A minibinder against the IS66 accessory protein TnpB

An exposed β-strand poses a chemical problem: its backbone needs hydrogen-bond partners, while its mixture of greasy, polar and charged side chains needs a matching surface. Such a strand runs through this site on the IS66 family insertion sequence element accessory protein TnpB from Chitinibacteraceae.

Target sequence: MLPPFASLQLVVEPVDMRLGIEGLSAKIHARLQRSPVEGAAYAFRNQRSNRLKVLLWDRSGVWLAQRRLHHGRFVWPQSGDAVFTLDAAQWQWLVSGVDWQRLAPPPLSEYAY

Starting minibinder, 63 residues: DELDEEIVRELARRLRRIFPNAWIRFGYRRIRDKKGNLYLEVDIDVKDENGLEIFLEYLRKIN

A model of the two together, with the target as the first chain:
Amino acid sequence: MLPPFASLQLVVEPVDMRLGIEGLSAKIHARLQRSPVEGAAYAFRNQRSNRLKVLLWDRSGVWLAQRRLHHGRFVWPQSGDAVFTLDAAQWQWLVSGVDWQRLAPPPLSEYAY
Amino acid sequence: DELDEEIVRELARRLRRIFPNAWIRFGYRRIRDKKGNLYLEVDIDVKDENGLEIFLEYLRKIN
């Protein structure tokens, strides 16, 4: 997919998908009070959860990946925290449009309610 | 421009290793931020052999 990353953080609140790299970077700075660091990736969704943007900083530049589902929606957490951390397996399922909360990680299946 | 094309060729080599059988299209342009910094913005469409579509954007400072 993209370059390897040490962590992927889902930004829980939806964002305006017209935002590009600069706008999304500003959201990270304003909401989390940090700049993107090498190896960290941040994922954003629109209100409908049918569009995904991932911001990843590497040494040479900044990647912005985006994906839209023709059917269905990306499964997104609704926790109280501003971000939710995924592992690599959960990421692969998320980008495929699979319900990663039901399939995979033993501790996180409690999101049912 | 020669620099821009070299950057895009490097990206193409990296993406081909990740998506060896995908159809990949590149578009690129230069943009300037409010501070006067110059960047190359590369828009990338990837369509793999299974029809999966991924849109990538790469931003790299030039100066």
């Amino acid at each position: 997919m993209l370059p390897p990353f040490a962590s992927l953080q889902l930004v829980v609140e939806p964002v305006d998908m017209r935002l590009g790299i600069e706008g999304l970077s500003a959201k990270i700075h304003a909401r989390l009070q940090r700049s993107p660091v090498e190896g960290a990736a941040y994922a954003f969704r629109n209100q409908r959860s049918n569009r995904l943007k991932v911001l990843l900083w590497d040494r040479s530049g900044v990647w912005l990946a985006q994906r839209r589902l023709h059917h269905g929606r990306f499964v997104w957490p609704q926790s109280g925290d501003a971000v939710f951390t995924l592992d690599a397996a959960q990421w692969q399922w998320l980008v495929s449009g699979v319900d990663w909360q039901r399939l995979a990680p033993p501790p996180l299946s409690e999101y049912a309610y | 421009d020669e620099l821009d094309e070299e950057i895009v060729r490097e990206l193409a080599r990296r993406l081909r290793r990740i998506f060896p059988n995908a159809w990949i299209r590149f578009g690129y342009r230069r943009i300037r931020d409010k501070k006067g910094n110059l960047y190359l913005e590369v828009d990338i469409d990837v369509k793999d052999e299974n029809g999966l579509e991924i849109f990538l954007e790469y931003l790299r400072k030039i100066n």

All structures and binding effects described here are computed predictions, not measurements.

At the start, the binder's third strand pairs with the backbone of target Val62, Leu64 and Gln66, and its first helix reaches target Met1, Asp58 and Trp63. Each mutant carries substitutions in the best binder so far, called the parent sequence, and replaces it only if predicted to bind better.

Mutant 1. Against the parent sequence, Leu56Ile wins on predicted affinity. Leucine at this third-strand position rests against target Ala65, whereas isoleucine reaches both Ala65 and Trp63. The added nonpolar contact probably helps, as may the preference of β-branched residues for strands. Ile56 is carried forward.

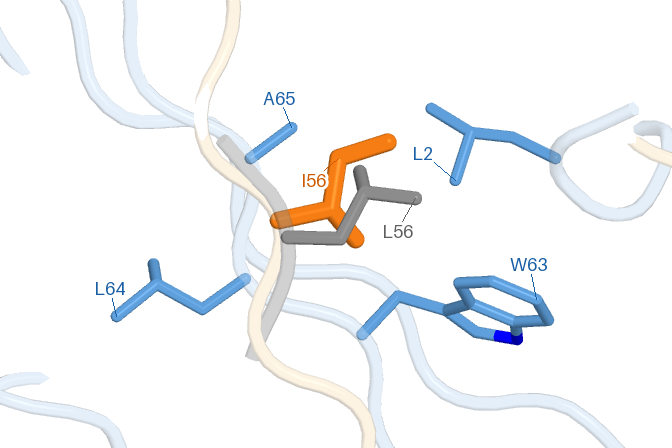
Leu56Ile, with the old side chain gray, the new one orange, and target Leu2, Trp63, Leu64 and Ala65 blue. The close-ups each come from a single predicted structure, whose polar contacts are dashed; the discussion ignores those that don't recur across predictions.

Mutant 2. The predicted binding outcome for Gly51Leu with Leu59Ala is a large loss, and the binder can no longer be placed reliably. In the parent's third strand, Gly51 only grazes target Arg67, while Leu59 lies against target Ile21 and pairs with the backbone of Val62. Alanine would give up hydrophobic cover, and leucine might strain a backbone suited to glycine, so either could be responsible.

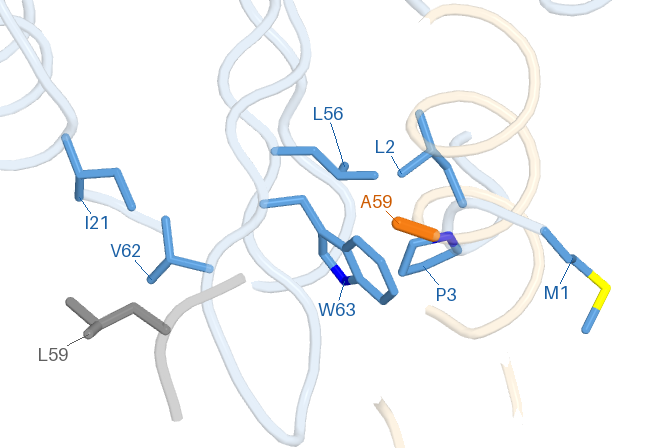
Leu59Ala, superimposed on the parent's pose, near target Ile21, Val62, Trp63 and the target's N-terminus.

Mutant 3. The computed verdict on Tyr58Lys is greatly reduced binding. From the third strand, Tyr58 hydrogen-bonds to target Ser60 and lays its ring against Gly61 and Trp63. With lysine, no dependable arrangement emerges. A flexible, charged chain presumably cannot stand in for a flat ring tipped with a hydroxyl.

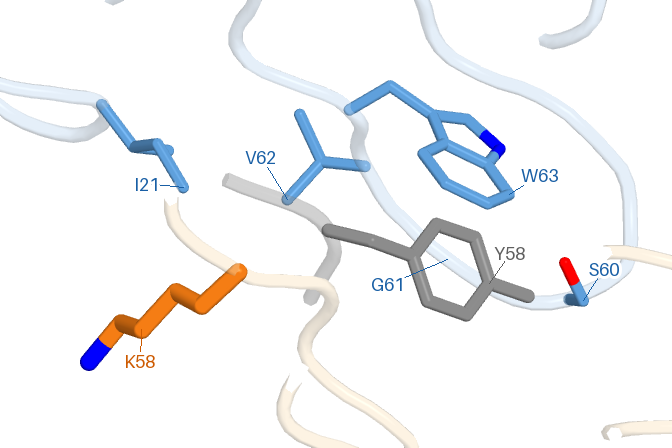
Tyr58Lys beside target Ile21, Ser60, Gly61, Val62 and Trp63.

Mutant 4. With Glu6Ala and Phe55Glu, predicted binding comes out about equal to that of the parent sequence. Position 6, in the first helix, has no lasting target contact either way. On the strand, Glu55 keeps phenylalanine's backbone pairing and packing with target Gln66 and adds a hydrogen bond to it, while binder Ile18 picks up target Leu2. The new bond may merely repay the cost of taking water from a carboxylate. The parent stays.

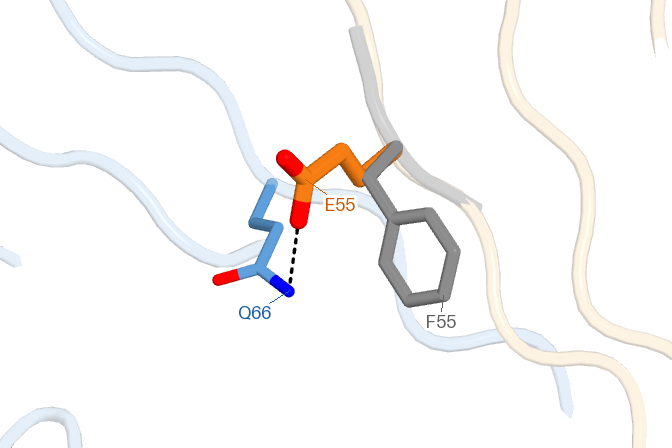
Phe55Glu beside target Gln66.

Mutant 5. Against the parent sequence, Tyr58Val loses heavily on predicted affinity, leaving the binder's placement uncertain. Valine suits a strand, but it has no hydroxyl for target Ser60 and is probably too short to cover both Gly61 and Trp63. Hydrophobicity alone seems insufficient here.

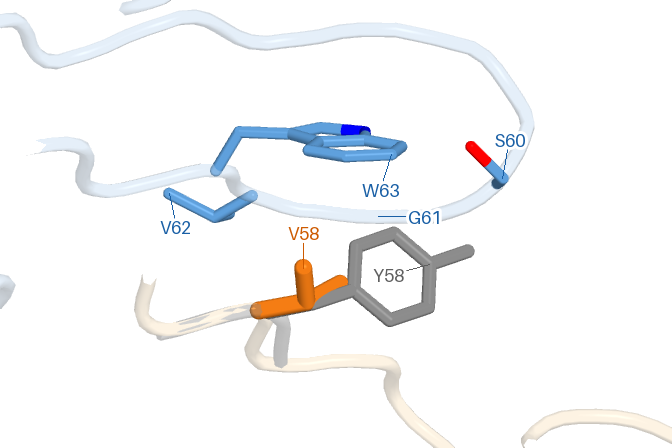
Tyr58Val beside target Ser60, Gly61, Val62 and Trp63.

Mutant 6. The modelled binding outcome for Phe55Thr is a wash. Threonine preserves the backbone bond to target Gln66 and trades the ring's packing against that residue for another hydrogen bond. The exchange appears even, suggesting that the backbone matters more here than the side chain. The parent keeps Phe55.

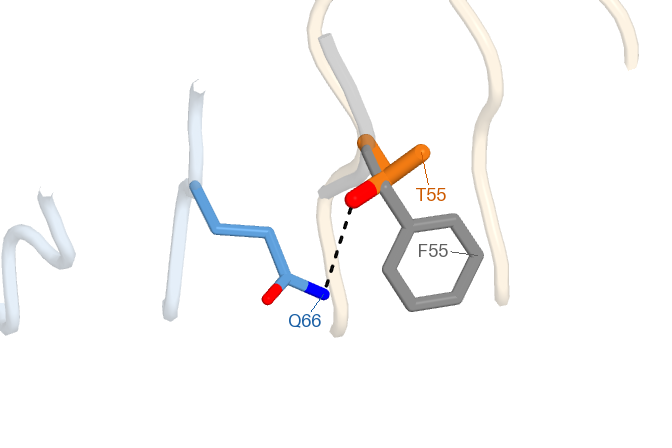
Phe55Thr beside target Gln66.

Mutant 7. The verdict on Phe55Gln with Tyr58Val is reduced predicted binding. Gln55 retains the contacts with target Gln66 and adds a hydrogen bond. Val58 still touches target Trp63 but loses Ser60 and Gly61, the likely source of the penalty. The loss is smaller than with valine alone, so glutamine may compensate in part.

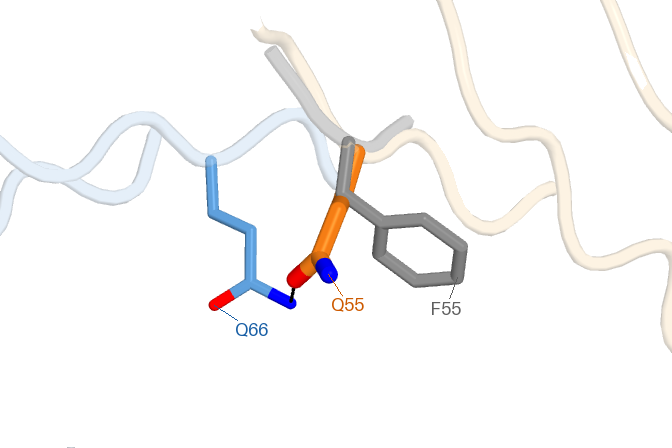
Phe55Gln beside target Gln66.

Mutant 8. With Glu53Asp, computed binding comes out weaker than for the parent sequence. Glu53, in the third strand, makes a backbone-mediated hydrogen bond with target Arg67, whereas aspartate only brushes target Gln66, Arg67, Arg68 and His70. The charge is unchanged, which points to aspartate's shorter reach or its poorer fit in strands.

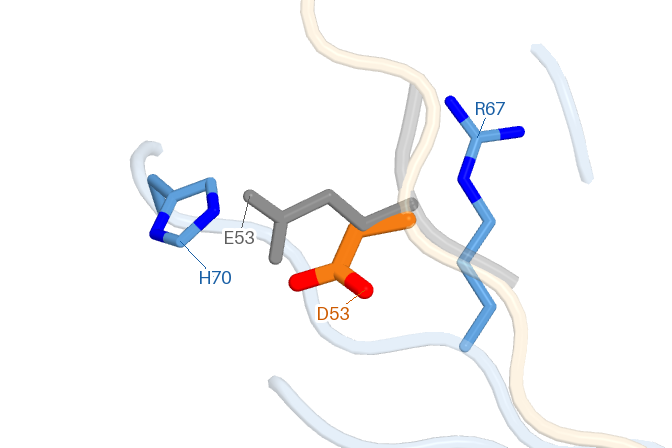
Glu53Asp near target Arg67 and His70.

Mutant 9. Phe55Glu with Arg60Gln beats the parent sequence on predicted affinity. Glu55 again adds a hydrogen bond to target Gln66, and farther along the strand Gln60 touches target Ser60, as arginine did. Since Phe55Glu brought no gain alongside Glu6Ala, shedding arginine's charge or bulk may contribute, but the contacts do not settle how credit is shared. Both substitutions are carried forward.

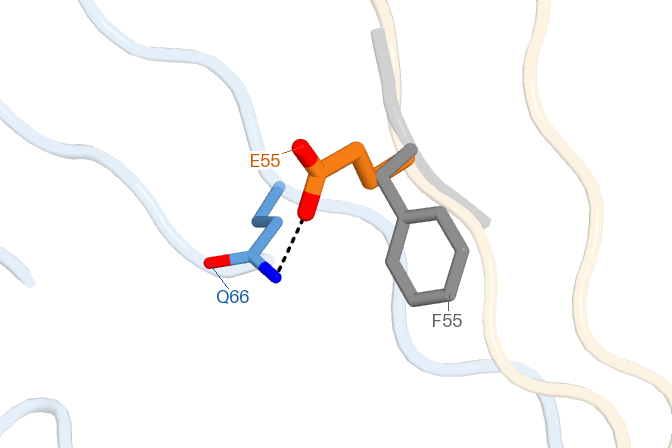
Phe55Glu next to target Gln66.

Mutant 10. For Ile18Val, the predicted binding outcome relative to the parent sequence is a wash. Both side chains reach from the first helix to target Met1, so this nonpolar contact apparently tolerates the loss of one carbon. Ile18 stays.

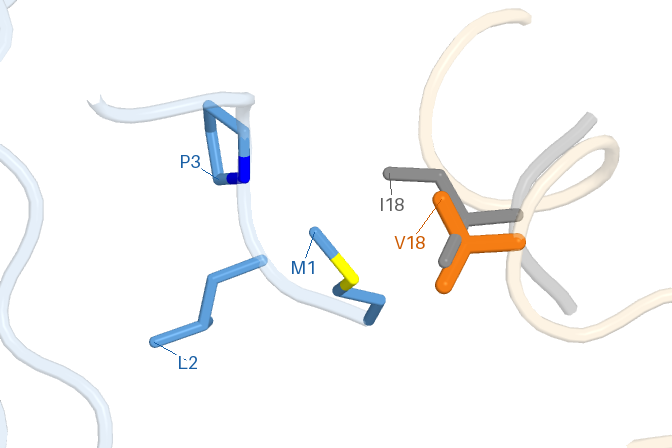
Ile18Val near target Met1, Leu2 and Pro3.

Mutant 11. The modelled verdict on Gln60Thr is reduced binding. Glutamine rests against target Ser60, while threonine replaces that packing with a hydrogen bond to the serine's backbone. A bond that must compete with water may be worth less than the contact made by the longer side chain.

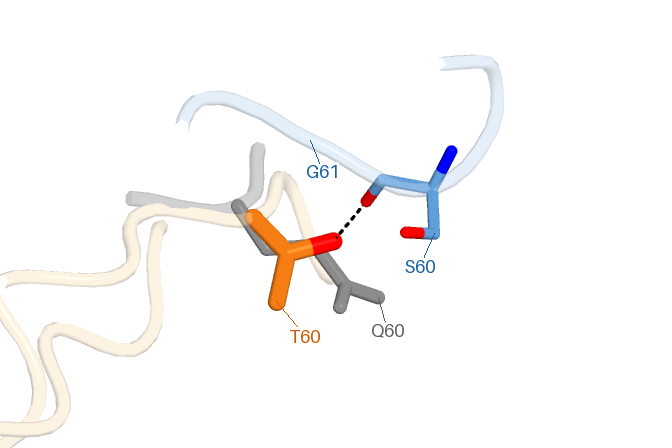
Gln60Thr beside target Ser60 and Gly61.

Mutant 12. With Arg14Pro and Leu52Asn, predicted binding comes out far weaker than for the parent sequence, and the complex has no trustworthy geometry. In the parent, helical Arg14 forms a salt bridge with target Asp58, hydrogen-bonds to Ser60 and leans on Trp63, while Leu52 on the strand meets target Arg67. Proline cannot supply arginine's polar bonds and tends to break helices. It is the likelier culprit, although this pair does not isolate it.

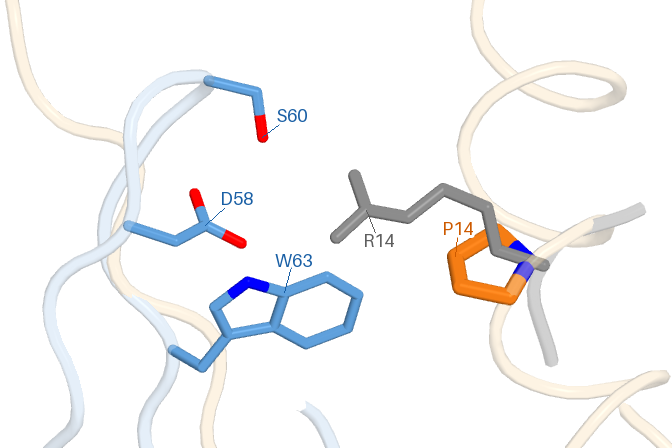
Arg14Pro, superimposed on the parent's pose, near target Asp58, Ser60 and Trp63.

Mutant 13. Against the parent sequence, Glu55Thr ties on predicted affinity. Threonine keeps the backbone pairing and packing with target Gln66 but here lacks the additional hydrogen bond, which suggests that this bond is worth little. Glu55 remains.

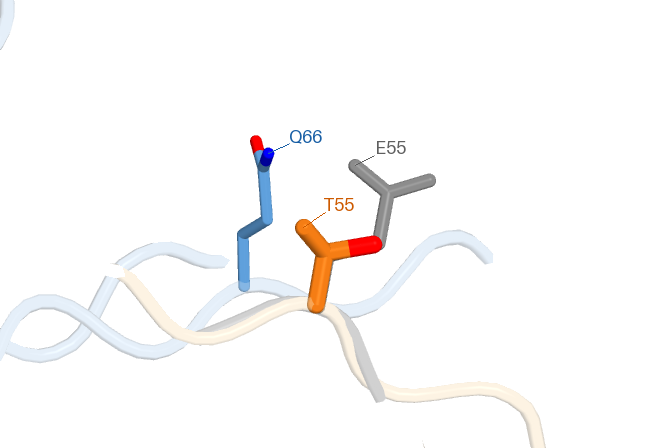
Glu55Thr beside target Gln66.

Mutant 14. The computed binding outcome for Arg14Asn with Ile56Gly is a large loss, with no reliable bound arrangement. Asparagine is short and neutral, so it cannot reproduce the salt bridge to target Asp58. Glycine removes the side chain covering target Trp63 and Ala65 and probably loosens the strand. Either change could account for the result.

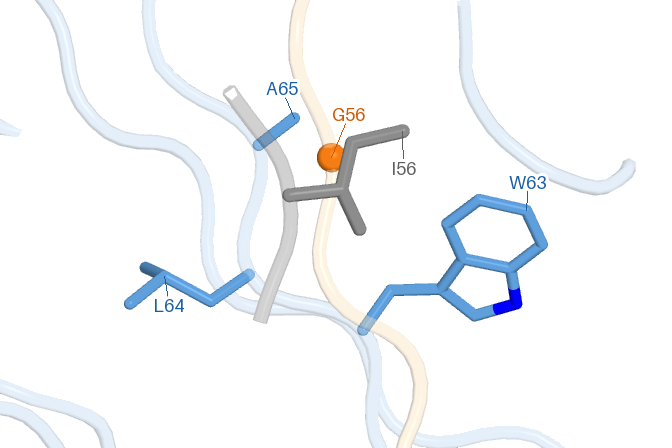
Ile56Gly beside target Trp63, Leu64 and Ala65.

Mutant 15. The verdict on Arg17Lys with Phe19Tyr is improved predicted binding. Neither residue at helix position 17 engages the target steadily, and nor does Phe19 in the following loop. Tyr19, however, lies against target Met1 and hydrogen-bonds to its backbone, while binder Ile18 gains contact with target Pro3. The new hydroxyl plausibly secures the target's N-terminus, though a contribution from Lys17 cannot be excluded. Both are carried forward.

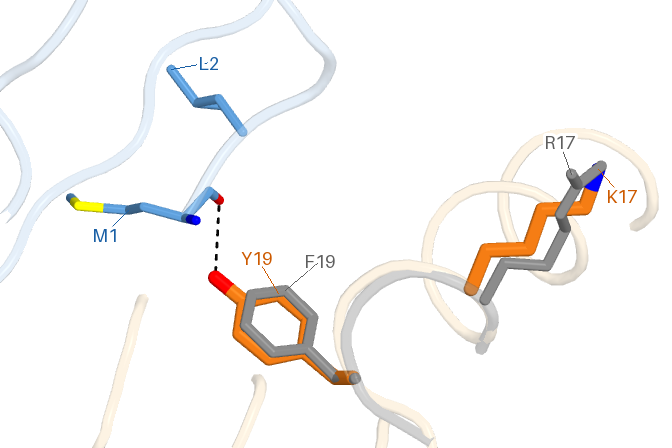
Phe19Tyr and Arg17Lys, with target Met1 and Leu2.

Mutant 16. With Lys61Leu, modelled binding comes out about equal to that of the parent sequence. Neither side chain makes a persistent target contact from this far end of the third strand, so the added hydrophobic surface presumably has nothing to bury against. Lys61 stays.

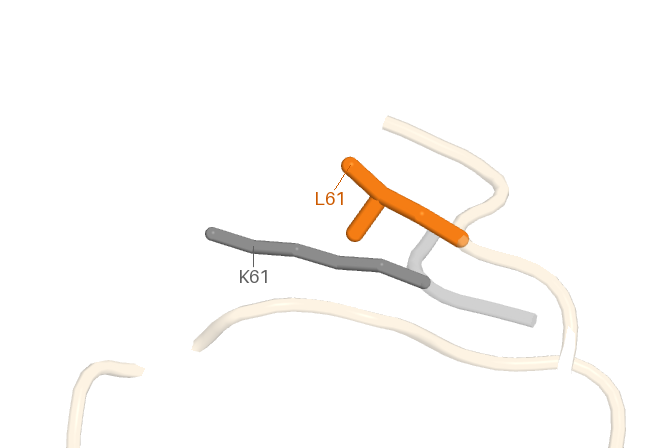
Lys61Leu, with no target residue close enough to be drawn.

Mutant 17. Against the parent sequence, Asp1Gly with Arg14Pro loses heavily on predicted affinity. Binder position 1 has no steady contact before or after. Pro14 gives up target Asp58, Ser60 and Trp63, and the losses spread: binder Leu15 leaves target Trp63, Ile18 leaves target Pro3, and Tyr19 loses its hydrogen bond to target Met1. That pattern suggests proline distorts the helix and displaces its neighbours.

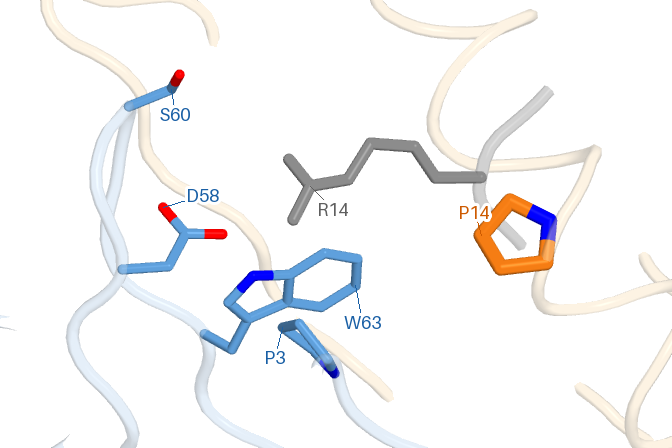
Arg14Pro near target Pro3, Asp58, Ser60 and Trp63.

Mutant 18. The predicted binding outcome for Asn50Asp with Leu52Asn is a wash. Loop position 50 stays out of the interface, while Asn52 retains leucine's contact with target Arg67 and adds a hydrogen bond to it. A polar residue thus seems acceptable here, which further implicates proline in mutant 12. Neither substitution is kept.

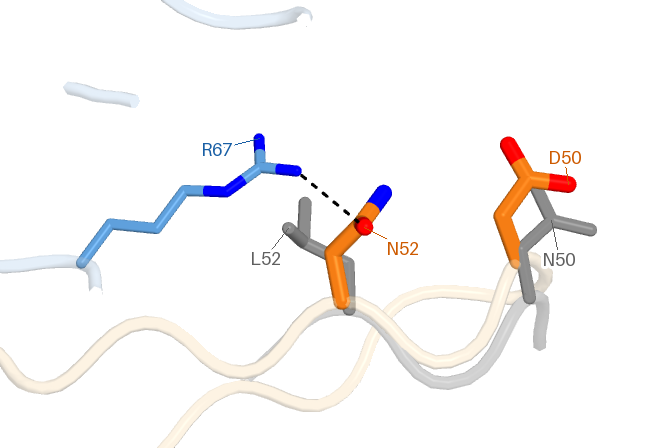
Leu52Asn and Asn50Asp, with target Arg67.

The best design overall is mutant 15, which carries Arg17Lys, Phe19Tyr, Phe55Glu, Leu56Ile and Arg60Gln. It is predicted to bind far better than the starting design, and its interface is modelled with confidence.

Final sequence: DELDEEIVRELARRLRKIYPNAWIRFGYRRIRDKKGNLYLEVDIDVKDENGLEIEIEYLQKIN

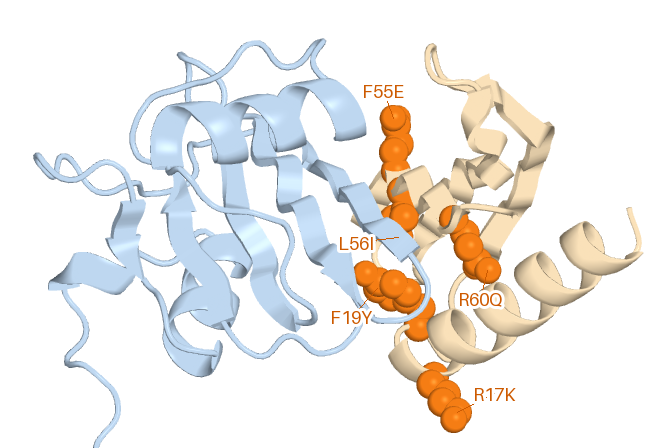
The final complex, with the target pale blue, the binder pale orange and the side chains that differ from the start as orange spheres.

For this target, the predictions favor a binder strand whose positions 55, 57 and 59 pair with the backbone of target Gln66, Leu64 and Val62. Along it they prefer β-branched isoleucine at 56 against target Trp63 and Ala65, and tyrosine at 58 to combine aromatic packing with hydrogen bonding to target Ser60. Binder Leu59 provides hydrophobic cover for target Ile21, although its contribution is not isolated. The longer polar residue is favored at two binder positions: glutamate over aspartate at 53, and glutamine over threonine at 60.

The predictions also favor an unbroken first helix, with Leu11 and Leu15 around target Trp63 and a long, cationic Arg14 reaching target Asp58. An aliphatic residue at 18 and tyrosine at 19 suit the target's N-terminus. Binder positions 52, 55 and 61 appear tolerant, and an extra hydrogen bond does not by itself assure a predicted gain. The changes to avoid are proline in the helix, lysine or valine in place of Tyr58, and probably any cutting back of the side chains at 14, 56 and 59.